The target is the archaeal UPF0235 protein GX369_00725.

Target sequence (residues cited without a prefix): MALSTVLRTVQGGTEIDIMVTPNAKEPSIGEVDEWRHRLAIKVRAVPSEGRANREVCKLLQDILGQKVEILRGALDRHKTIMVPLEEDEVREKLEEALAQRR

Starting antibody Fv (heavy chain H: and light chain L:, each numbered sequentially): VH: QVQLQQSGPRLVRPSQTLSLTCAISGDSSSSSIIFWSWIRQSPSRGLEWLGRTLVNGERKNEYAVSVKSRITVNPDTSRNQFTLQLNSVTPEDTALYYCARSSLRRGGGAFQYWGQGTLVTVSS VL: QSALTQPASVSGSPGQSITISCTGTSSFSERSFKVTWYQQHPDKAPKVLLYYNSNRPSGVSSRFSGSKSGNTASLTISGLQAEDQADYHCSSVGKGFRVVFGGGTKLTVL

The two are predicted to dock like this:
Amino acid sequence: MALSTVLRTVQGGTEIDIMVTPNAKEPSIGEVDEWRHRLAIKVRAVPSEGRANREVCKLLQDILGQKVEILRGALDRHKTIMVPLEEDEVREKLEEALAQRR
Amino acid sequence: QVQLQQSGPRLVRPSQTLSLTCAISGDSSSSSIIFWSWIRQSPSRGLEWLGRTLVNGERKNEYAVSVKSRITVNPDTSRNQFTLQLNSVTPEDTALYYCARSSLRRGGGAFQYWGQGTLVTVSS
Amino acid sequence: QSALTQPASVSGSPGQSITISCTGTSSFSERSFKVTWYQQHPDKAPKVLLYYNSNRPSGVSSRFSGSKSGNTASLTISGLQAEDQADYHCSSVGKGFRVVFGGGTKLTVL
Repeated sequence: MALSTVLRTVQGGTEIDIMVTPNAKEPSIGEVDEWRHRLAIKVRAVPSEGRANREVCKLLQDILGQKVEILRGALDRHKTIMVPLEEDEVREKLEEALAQRR
Repeated sequence: QVQLQQSGPRLVRPSQTLSLTCAISGDSSSSSIIFWSWIRQSPSRGLEWLGRTLVNGERKNEYAVSVKSRITVNPDTSRNQFTLQLNSVTPEDTALYYCARSSLRRGGGAFQYWGQGTLVTVSS
Repeated sequence: QSALTQPASVSGSPGQSITISCTGTSSFSERSFKVTWYQQHPDKAPKVLLYYNSNRPSGVSSRFSGSKSGNTASLTISGLQAEDQADYHCSSVGKGFRVVFGGGTKLTVL
């Protein structure tokens, strides 16, 4: 339900609106921020560096099973990610990942 | 500059396999997720997307429902080429066939680059 | 037939503005309805004019603009010129994450 507010079907893929939280011990997926309509992603690095972007893409690739790209917000903690998967598949994989975290 | 060059026969007999090749040159977007697609055009059906393969990611082919049982799109990334195979053709498969390239990052998945087109006639 | 409906033809005089519509069936979600517009001259491959309803690629004249309301996208061509005489196609993503094209619109410049 909440994930539907952060996902958008486009030609060739699904957009995912995220918000990056820096200075975490490990990269991880967090809850949906219902006010901002963004999926929280924790990373070790600060958001404005290439390391943070690589961590985000690696984490999402591991969850989604497909390479992702940053479409917007490469230098911003508010980012839009693109993945060549149907919205329902993205939602199911993200829901699975959220359910498995403790 | 990205360019797509098509090759293949222009006349195919009913029940045979239509086979076309698209060679891509000038492509510098090796880090981007890329789609290689086949699209055809006829007076009765207009533009019709047939299918695609994904490049620079986990391979995932998608095909139009109308041809799904008869179509294969095969990438050959080592030669920067891809093929269309359409089995069991009928005269209704007569069309101008295009290959095309798109990327998610540039143009929102739009088909920005097209081959020159190959008019394929299916007739006995 | 196609899940995207376009008028078969439109016409206009040089200097005028015209609009071509592309309407998706109810199977399209209004929130995610995105259209790409192509221009196609005779014996040429289609060329992208707009993507994501209104984004113009580099090298496309600002005379081409786009908008969307609900499941209807619109291409507007202002200051019509003779070379605008062409076929215009819309496309979007249909069921099963598959690309769909509209039937096309023939623009005649008189």

All structures, and all verdicts on whether a mutation strengthens, weakens or preserves binding, are computed rather than measured.

H:F111D/L:S32R likely disfavors complex formation, and strongly so. In the starting design, H:Phe111 of CDR-H3 grazes Gln11 and L:Ser32 of CDR-L1 rests against Thr9. The mutant has no reliable modelled pose, so its contacts cannot explain the result. Replacing an aromatic ring with a carboxylate may unsettle CDR-H3, or the long arginine may fit poorly beside Thr9.

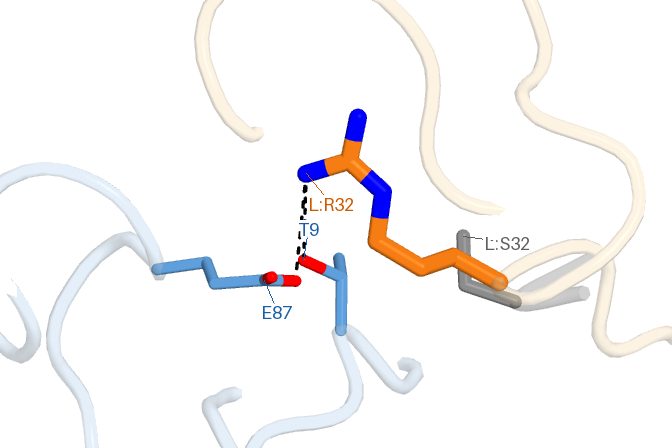
L:S32R beside target Thr9 and Glu87, with the old side chain gray, the new one orange and target residues blue. Each close-up shows one of several predicted models, with close polar atoms joined by dashes; the description keeps to bonds found in a majority of the models.

With the running best, still the starting design, as the baseline, H:I33D/L:V93L greatly lowers predicted affinity. H:Ile33 of CDR-H1 lies against Lys67, Val68, Glu69 and Pro84, and its backbone hydrogen-bonds to Glu69. L:Val93 of CDR-L3 contacts Gln11. The mutant cannot be placed with confidence, but aspartate plausibly sacrifices nonpolar packing while bringing a negative charge near Glu69.

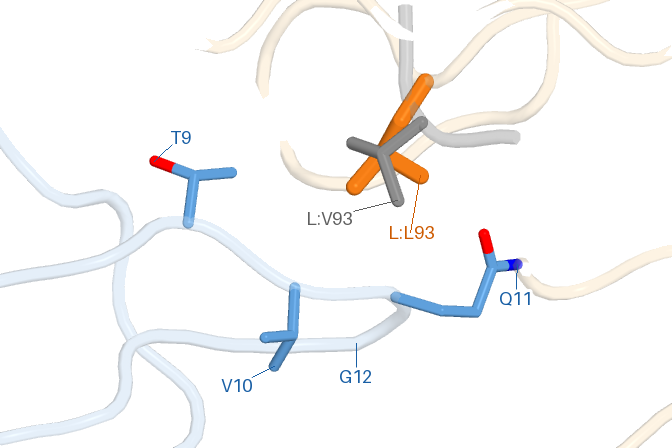
L:V93L with target Thr9, Val10, Gln11 and Gly12.

Introduced into the running best, H:R105S/L:V99Q produces a large predicted gain in binding. H:Arg105 of CDR-H3 only skims Glu69 and Leu71, whereas serine hydrogen-bonds to Glu69, suggesting that a short hydroxyl side chain suits this spot. In CDR-L3, neither L:Val99 nor its replacement makes a persistent target contact.

The pose shifts: H:Leu104 adds packing against Glu69 and Val83, and L:Ser92 hydrogen-bonds to Gln11. Meanwhile H:Ser31 loses its backbone bond to Lys67, H:Phe35 leaves Gly12, and H:Leu54 leaves Pro84. Either mutation could drive the gain, and both are carried forward.

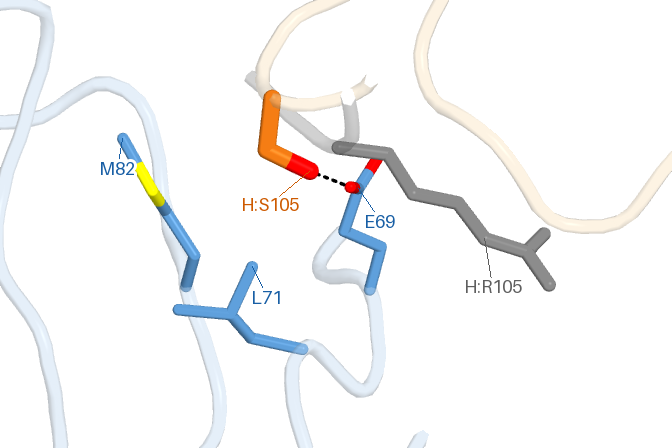
H:R105S with target Glu69, Leu71 and Met82.

Mutant: H:L104Y/L:V93N; predicted classification: strongly affinity-reducing. H:Leu104 of CDR-H3 covers Glu69, Met82, Val83 and Pro84. Of these, tyrosine keeps only Met82, turning to hydrogen-bond with the backbone of Gln11 and Gly12. L:Asn93 stays against Gln11 and adds bonds to the backbone of Val10 and Gly12, while L:Ser92 loses its bond to Gln11. The new polar contacts, which must compete with water, may not repay the lost hydrophobic packing.

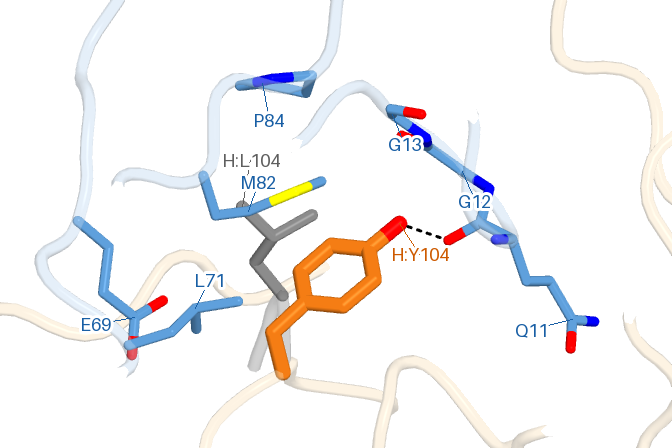
H:L104Y with target Gln11, Gly12, Glu69, Met82 and Pro84.

Judged against the running best, the H:S31V/H:S105P mutant's modelled hold on the target is much looser. H:Ser31 of CDR-H1 only brushes Lys67 and Glu69, while H:Ser105 hydrogen-bonds to Glu69. No trustworthy pose emerges for the mutant. Proline cannot donate that bond and restricts the backbone, so it may distort CDR-H3, although the valine could also contribute.

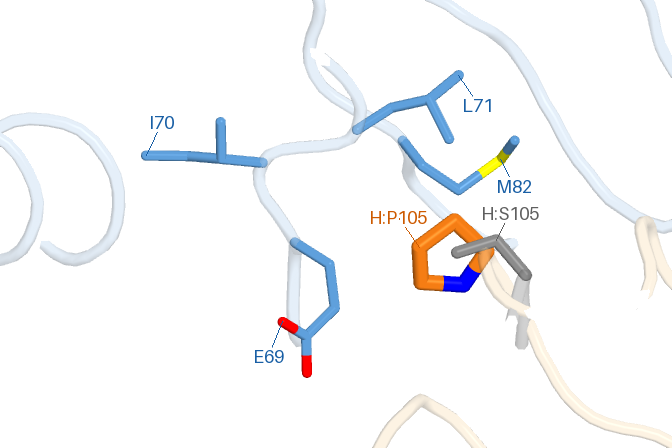
H:S105P with target Glu69, Ile70, Leu71 and Met82.

With H:K60T/L:S92Q, the binder is expected to bind far less tightly. H:Lys60 of CDR-H2 forms a salt bridge with Glu89, whereas the short, neutral threonine merely grazes Gly65 and Gln66. In CDR-L3, glutamine gives up the hydrogen bond that L:Ser92 makes to Gln11. H:Ile33 also leaves Pro84 and H:Leu104 leaves Val83. New contacts from H:Asn56 to Lys67 and from L:Lys95 to Glu86 apparently do not compensate.

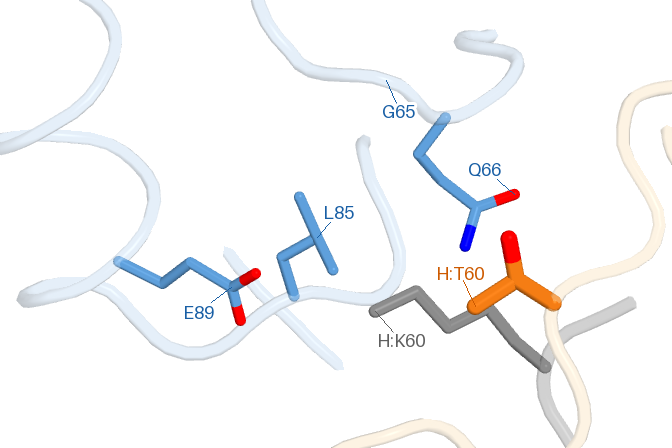
H:K60T with target Gly65, Gln66, Leu85 and Glu89.

H:F35L/H:L54G likely disfavors complex formation by a wide margin. H:Phe35 of CDR-H1 sits against Pro84, and H:Leu54 of CDR-H2 has marginal contact with Gln66. The mutant's placement is too uncertain to read. Aromatic rings pair well with proline, so leucine may be a poorer partner, and glycine may make CDR-H2 too flexible.

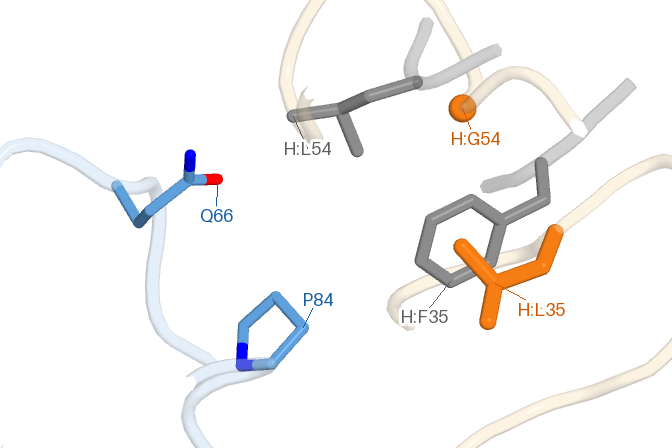
H:F35L/H:L54G with target Gln66 and Pro84.

With the running best as the baseline, L:S32H/L:F97L raises predicted affinity. L:Ser32 hardly reaches Gln11, while histidine packs against Arg8. In CDR-L3, L:Leu97 retains the phenylalanine's contacts with Gly13, Leu85 and Glu86 but releases Gly12 and Pro84.

The binder resettles, returning H:Phe35 to Gly12 and H:Leu54 to Pro84, and H:Arg52 hydrogen-bonds to the Gln11 backbone. H:Ile33 loses Val68, and L:Ser92 its bond to Gln11. The smaller leucine may make room for the heavy chain, though its effect cannot be separated from the histidine's. Both mutations join the running best.

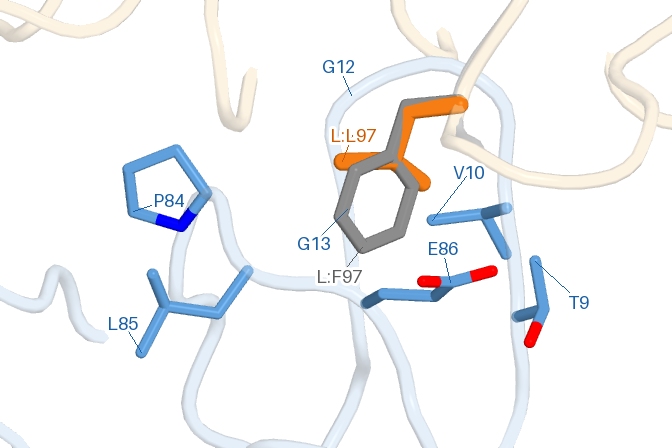
L:F97L with target Gly12, Gly13, Pro84, Leu85 and Glu86, the old binder overlaid on the new pose.

Introduced into the running best, H:N56K/L:L97M produces a large computed loss in binding. H:Asn56 of CDR-H2 lightly touches Lys67, and its replacement finds no lasting contact. L:Met97 keeps Gly13 and Glu86 but trades Leu85 for Gly12. H:Lys60 regains its salt bridge with Glu89, yet H:Arg52 and L:Gln99 lose hydrogen bonds to the Gln11 backbone. Branched leucine may seat CDR-L3 better than flexible methionine, and a positive charge near Lys67 may be unwelcome.

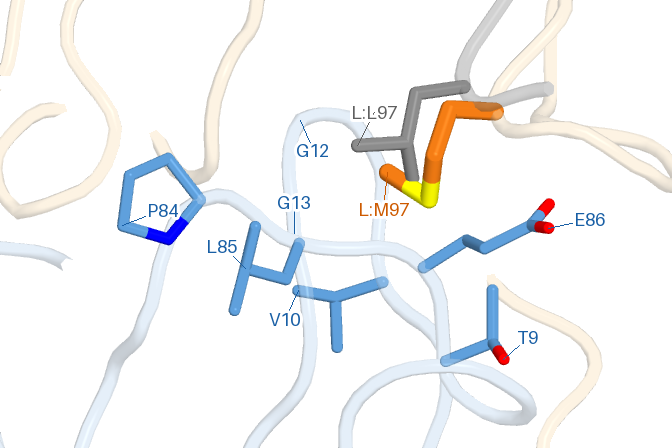
L:L97M with target Gly12, Gly13, Leu85 and Glu86.

Mutant: H:I33V/L:V93I; predicted classification: strongly affinity-reducing. H:Val33 keeps Lys67 and the backbone bond to Glu69, but lacks isoleucine's packing against Glu69 and Pro84. L:Ile93 contacts Gln11 and Gly12, where valine contacts Val10 and Gln11. H:Phe35 comes off Gly12 and H:Leu54 off Pro84. Each mutation changes the side chain by just one carbon, which suggests a close fit at one or both sites.

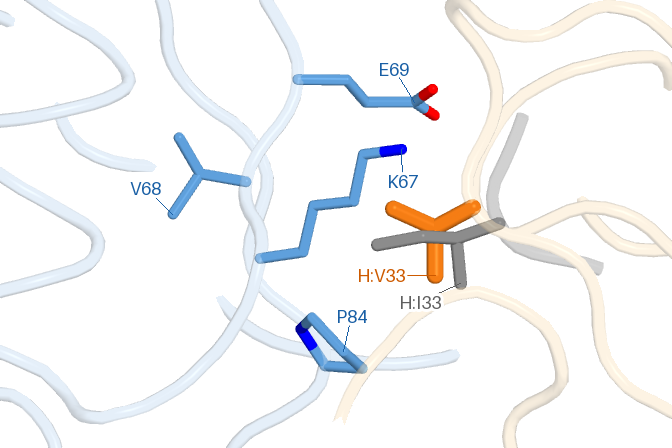
H:I33V with target Lys67, Val68, Glu69 and Pro84.

Judged against the running best, the H:S32K/H:L54Y mutant's predicted hold is far looser. In CDR-H1, H:Lys32 packs against Glu69, which serine only grazes. H:Tyr54 keeps leucine's contact with Pro84, and H:Asn56 gains hydrogen bonds to Gln66 and the Lys67 backbone. However, H:Glu58 loses its backbone bond to Gln66, H:Arg52 its bond to Gln11, and H:Phe35 its packing on Gly12. The mutated residues' own contacts do not explain the drop, so the cost may lie in displacing their neighbors.

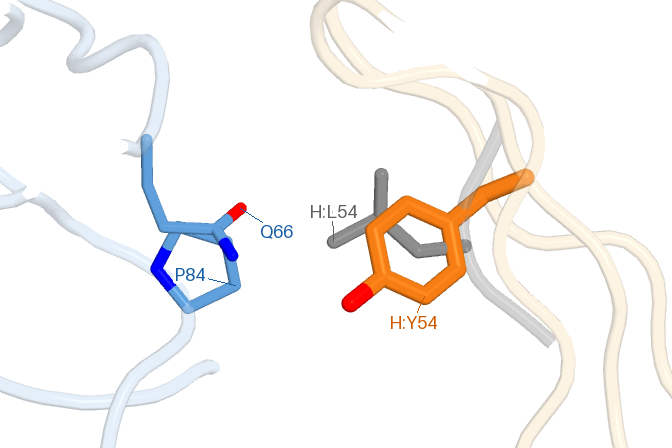
H:L54Y with target Gln66 and Pro84.

With L:K95R/L:Q99N, the binder is expected to bind much less tightly. L:Lys95 of CDR-L3 and the arginine replacing it both just brush Glu86. In the running best, L:Gln99 hydrogen-bonds to the backbone and side chain of Gln11, which asparagine scarcely reaches. H:Arg52 also loses Gln11, and L:Val93 loses Val10. The likeliest reading is that the amide needs glutamine's extra length.

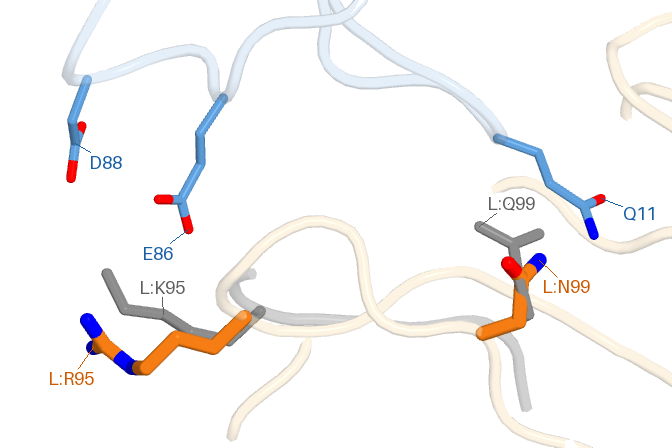
L:K95R/L:Q99N with target Gln11, Glu86 and Asp88.

H:L104F/H:S105K likely disfavors complex formation. H:Phe104 keeps Gly12 and Met82 but drops leucine's contacts with Glu69, Val83 and Pro84. H:Ser105 hydrogen-bonds to Glu69 and packs against it and Met82, whereas lysine only skims Glu69, Ile70 and Leu71. Like the original arginine, it forms no salt bridge despite the nearby acid. H:Ser32 gains a bond to Glu69 and H:Ile33 adds Val68 and Met82, which may cushion the loss.

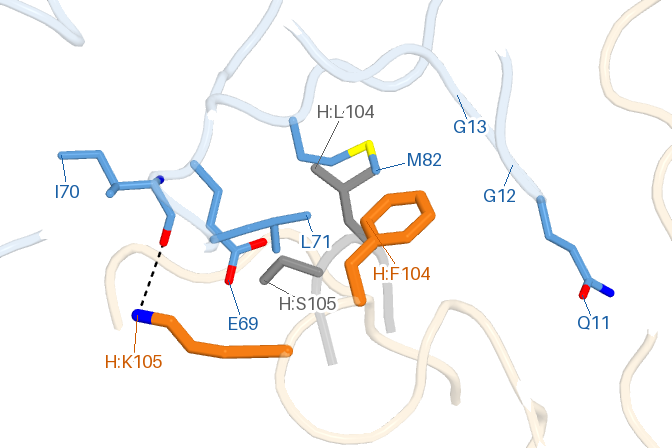
H:L104F/H:S105K with target Gly12, Glu69, Ile70, Leu71 and Met82.

With the running best as the baseline, H:I33F/H:L104I sharply lowers computed affinity. H:Phe33 extends the packing to Val68 and Met82 but loses the backbone bond to Glu69. H:Ile104 retains Gly12, Met82 and Pro84 while releasing Glu69 and Val83, and H:Phe35 leaves Pro84. The larger ring may crowd this shared patch, and isoleucine, branching nearer the backbone, may not reproduce leucine's reach.

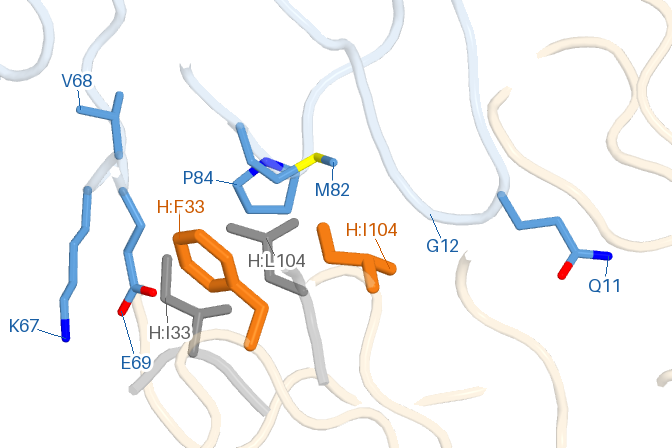
H:I33F/H:L104I with target Gly12, Lys67, Val68, Glu69, Met82 and Pro84.

Introduced into the running best, L:H32W/L:L97W produces a large predicted loss in binding. L:His32 lies against Arg8, and L:Leu97 against Gly13, Leu85 and Glu86. There is no dependable mutant pose to compare. One or both indole rings may be too bulky, consistent with the earlier improvement when L:Phe97 gives way to leucine.

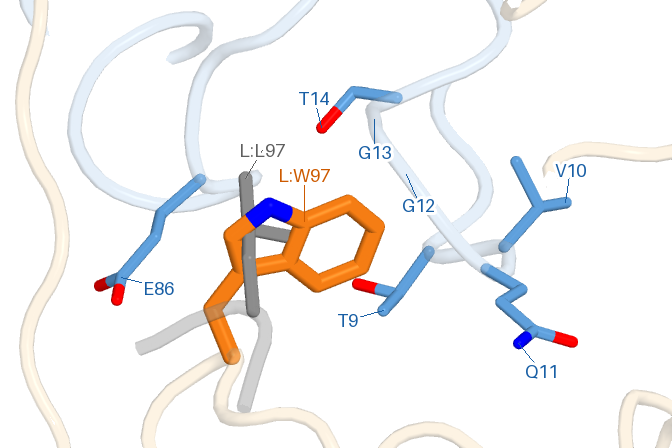
L:L97W with target Thr9 through Thr14 and Glu86.

Mutant: H:G109W/L:Y52M; predicted classification: strongly affinity-reducing. H:Gly109 of CDR-H3 barely meets Gln11, while tryptophan settles on Gly12 and Pro84. The pose moves, and H:Phe35 and H:Leu54 lose Gly12 and Pro84 respectively, so the indole seems to displace existing packing. In CDR-L2, L:Tyr52 lies on Val10 and hydrogen-bonds to Glu15. Methionine, lacking ring and hydroxyl, maintains neither contact.

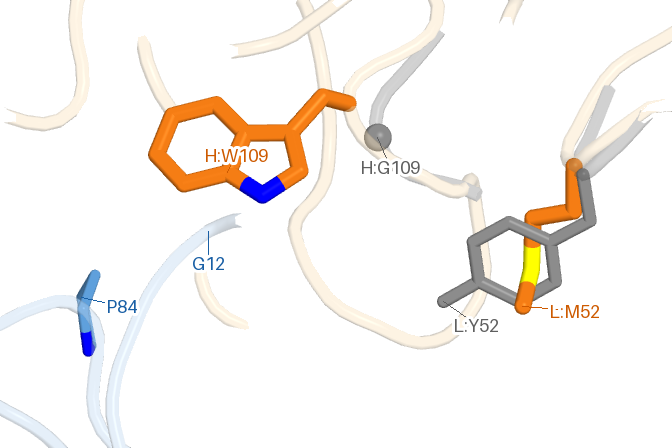
H:G109W/L:Y52M with target Gly12 and Pro84, the old binder overlaid on the new pose.

Judged against the running best, the H:S31G/H:G108K mutant's predicted hold is firmer. H:Gly108 of CDR-H3 only grazes Gln11. Lysine packs along Val10, forms a salt bridge with Glu15, and makes backbone-to-backbone hydrogen bonds with Gln11 and Gly12. Its long aliphatic stem and charged tip appear to suit this site despite the like charge of nearby Arg72.

H:Gly31 gives up serine's backbone bond to Lys67 and just brushes Glu69. H:Ile33 regains Val68, and L:Arg31 engages Ser4 and the Leu7 backbone. H:Leu104 leaves Glu69 and H:Arg52 loses its bond to Gln11, so neither contact seems essential. The contacts point to the lysine as the source of the gain, but no mutant isolates it. Both mutations are kept.

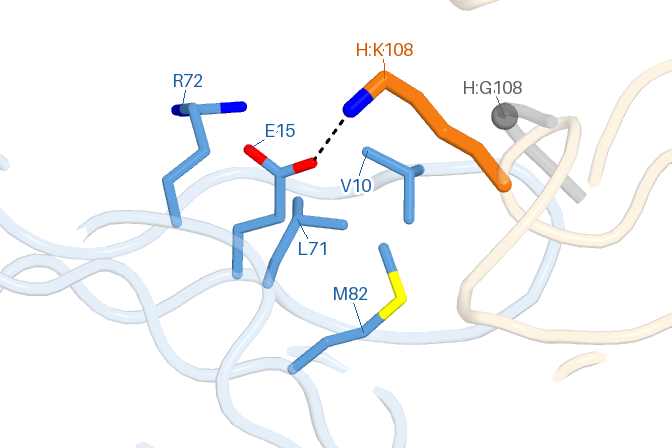
H:G108K with target Val10, Glu15, Leu71, Arg72 and Met82.

The overall best carries H:S31G/H:R105S/H:G108K/L:S32H/L:F97L/L:V99Q. It is predicted to bind far better than the starting design, with a confidently modelled interface.

Final sequence: VH: QVQLQQSGPRLVRPSQTLSLTCAISGDSSSGSIIFWSWIRQSPSRGLEWLGRTLVNGERKNEYAVSVKSRITVNPDTSRNQFTLQLNSVTPEDTALYYCARSSLSRGKGAFQYWGQGTLVTVSS VL: QSALTQPASVSGSPGQSITISCTGTSSFSERHFKVTWYQQHPDKAPKVLLYYNSNRPSGVSSRFSGSKSGNTASLTISGLQAEDQADYHCSSVGKGLRQVFGGGTKLTVL

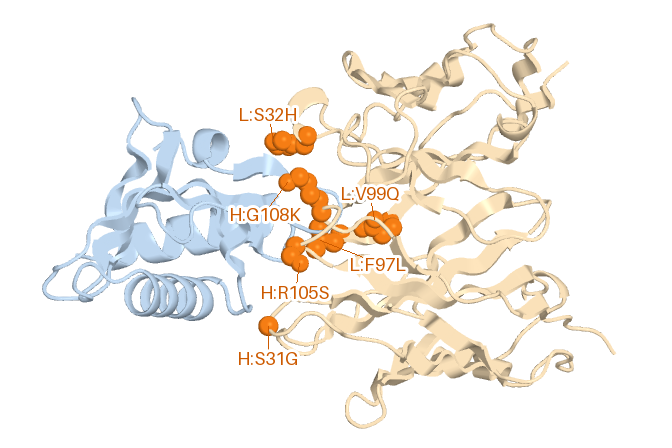
The whole final complex, with the target pale blue, the binder pale orange and side chains that differ from the start as orange spheres.

The predictions favor closely fitted nonpolar side chains around the target's Pro84. H:Ile33 also covers Lys67 to Glu69, H:Leu104 reaches Met82 and Val83, and H:Phe35, H:Leu54 and L:Leu97 complete the patch.

At the target's Val10 to Gly13 loop, they favor compact packing from L:Val93, an aromatic ring at L:Tyr52, and polar groups of suitable reach. L:Gln99, L:Thr36, L:Ser91 and the L:Ser92 backbone hydrogen-bond to Gln11, while H:Lys108 extends to Glu15. At the edges, L:Arg31 and L:His32 pair with Glu87, and H:Glu58 bonds to Gln61 and Gln66. Small, polar H:Ser105 accompanies better predictions than arginine, lysine or proline, although it is not among the final design's main contacts.

Because the mutations come in pairs, the cautions are inferences. The predictions disfavor larger aromatics in place of H:Ile33, H:Leu54, H:Leu104, H:Gly109 or L:Leu97, acids at hydrophobic positions, and a shorter amide at L:Gln99. Even conservative aliphatic swaps fare poorly, and new contacts offer little when they disturb the packing around Pro84 or the hydrogen bonds from L:Gln99 to Gln11.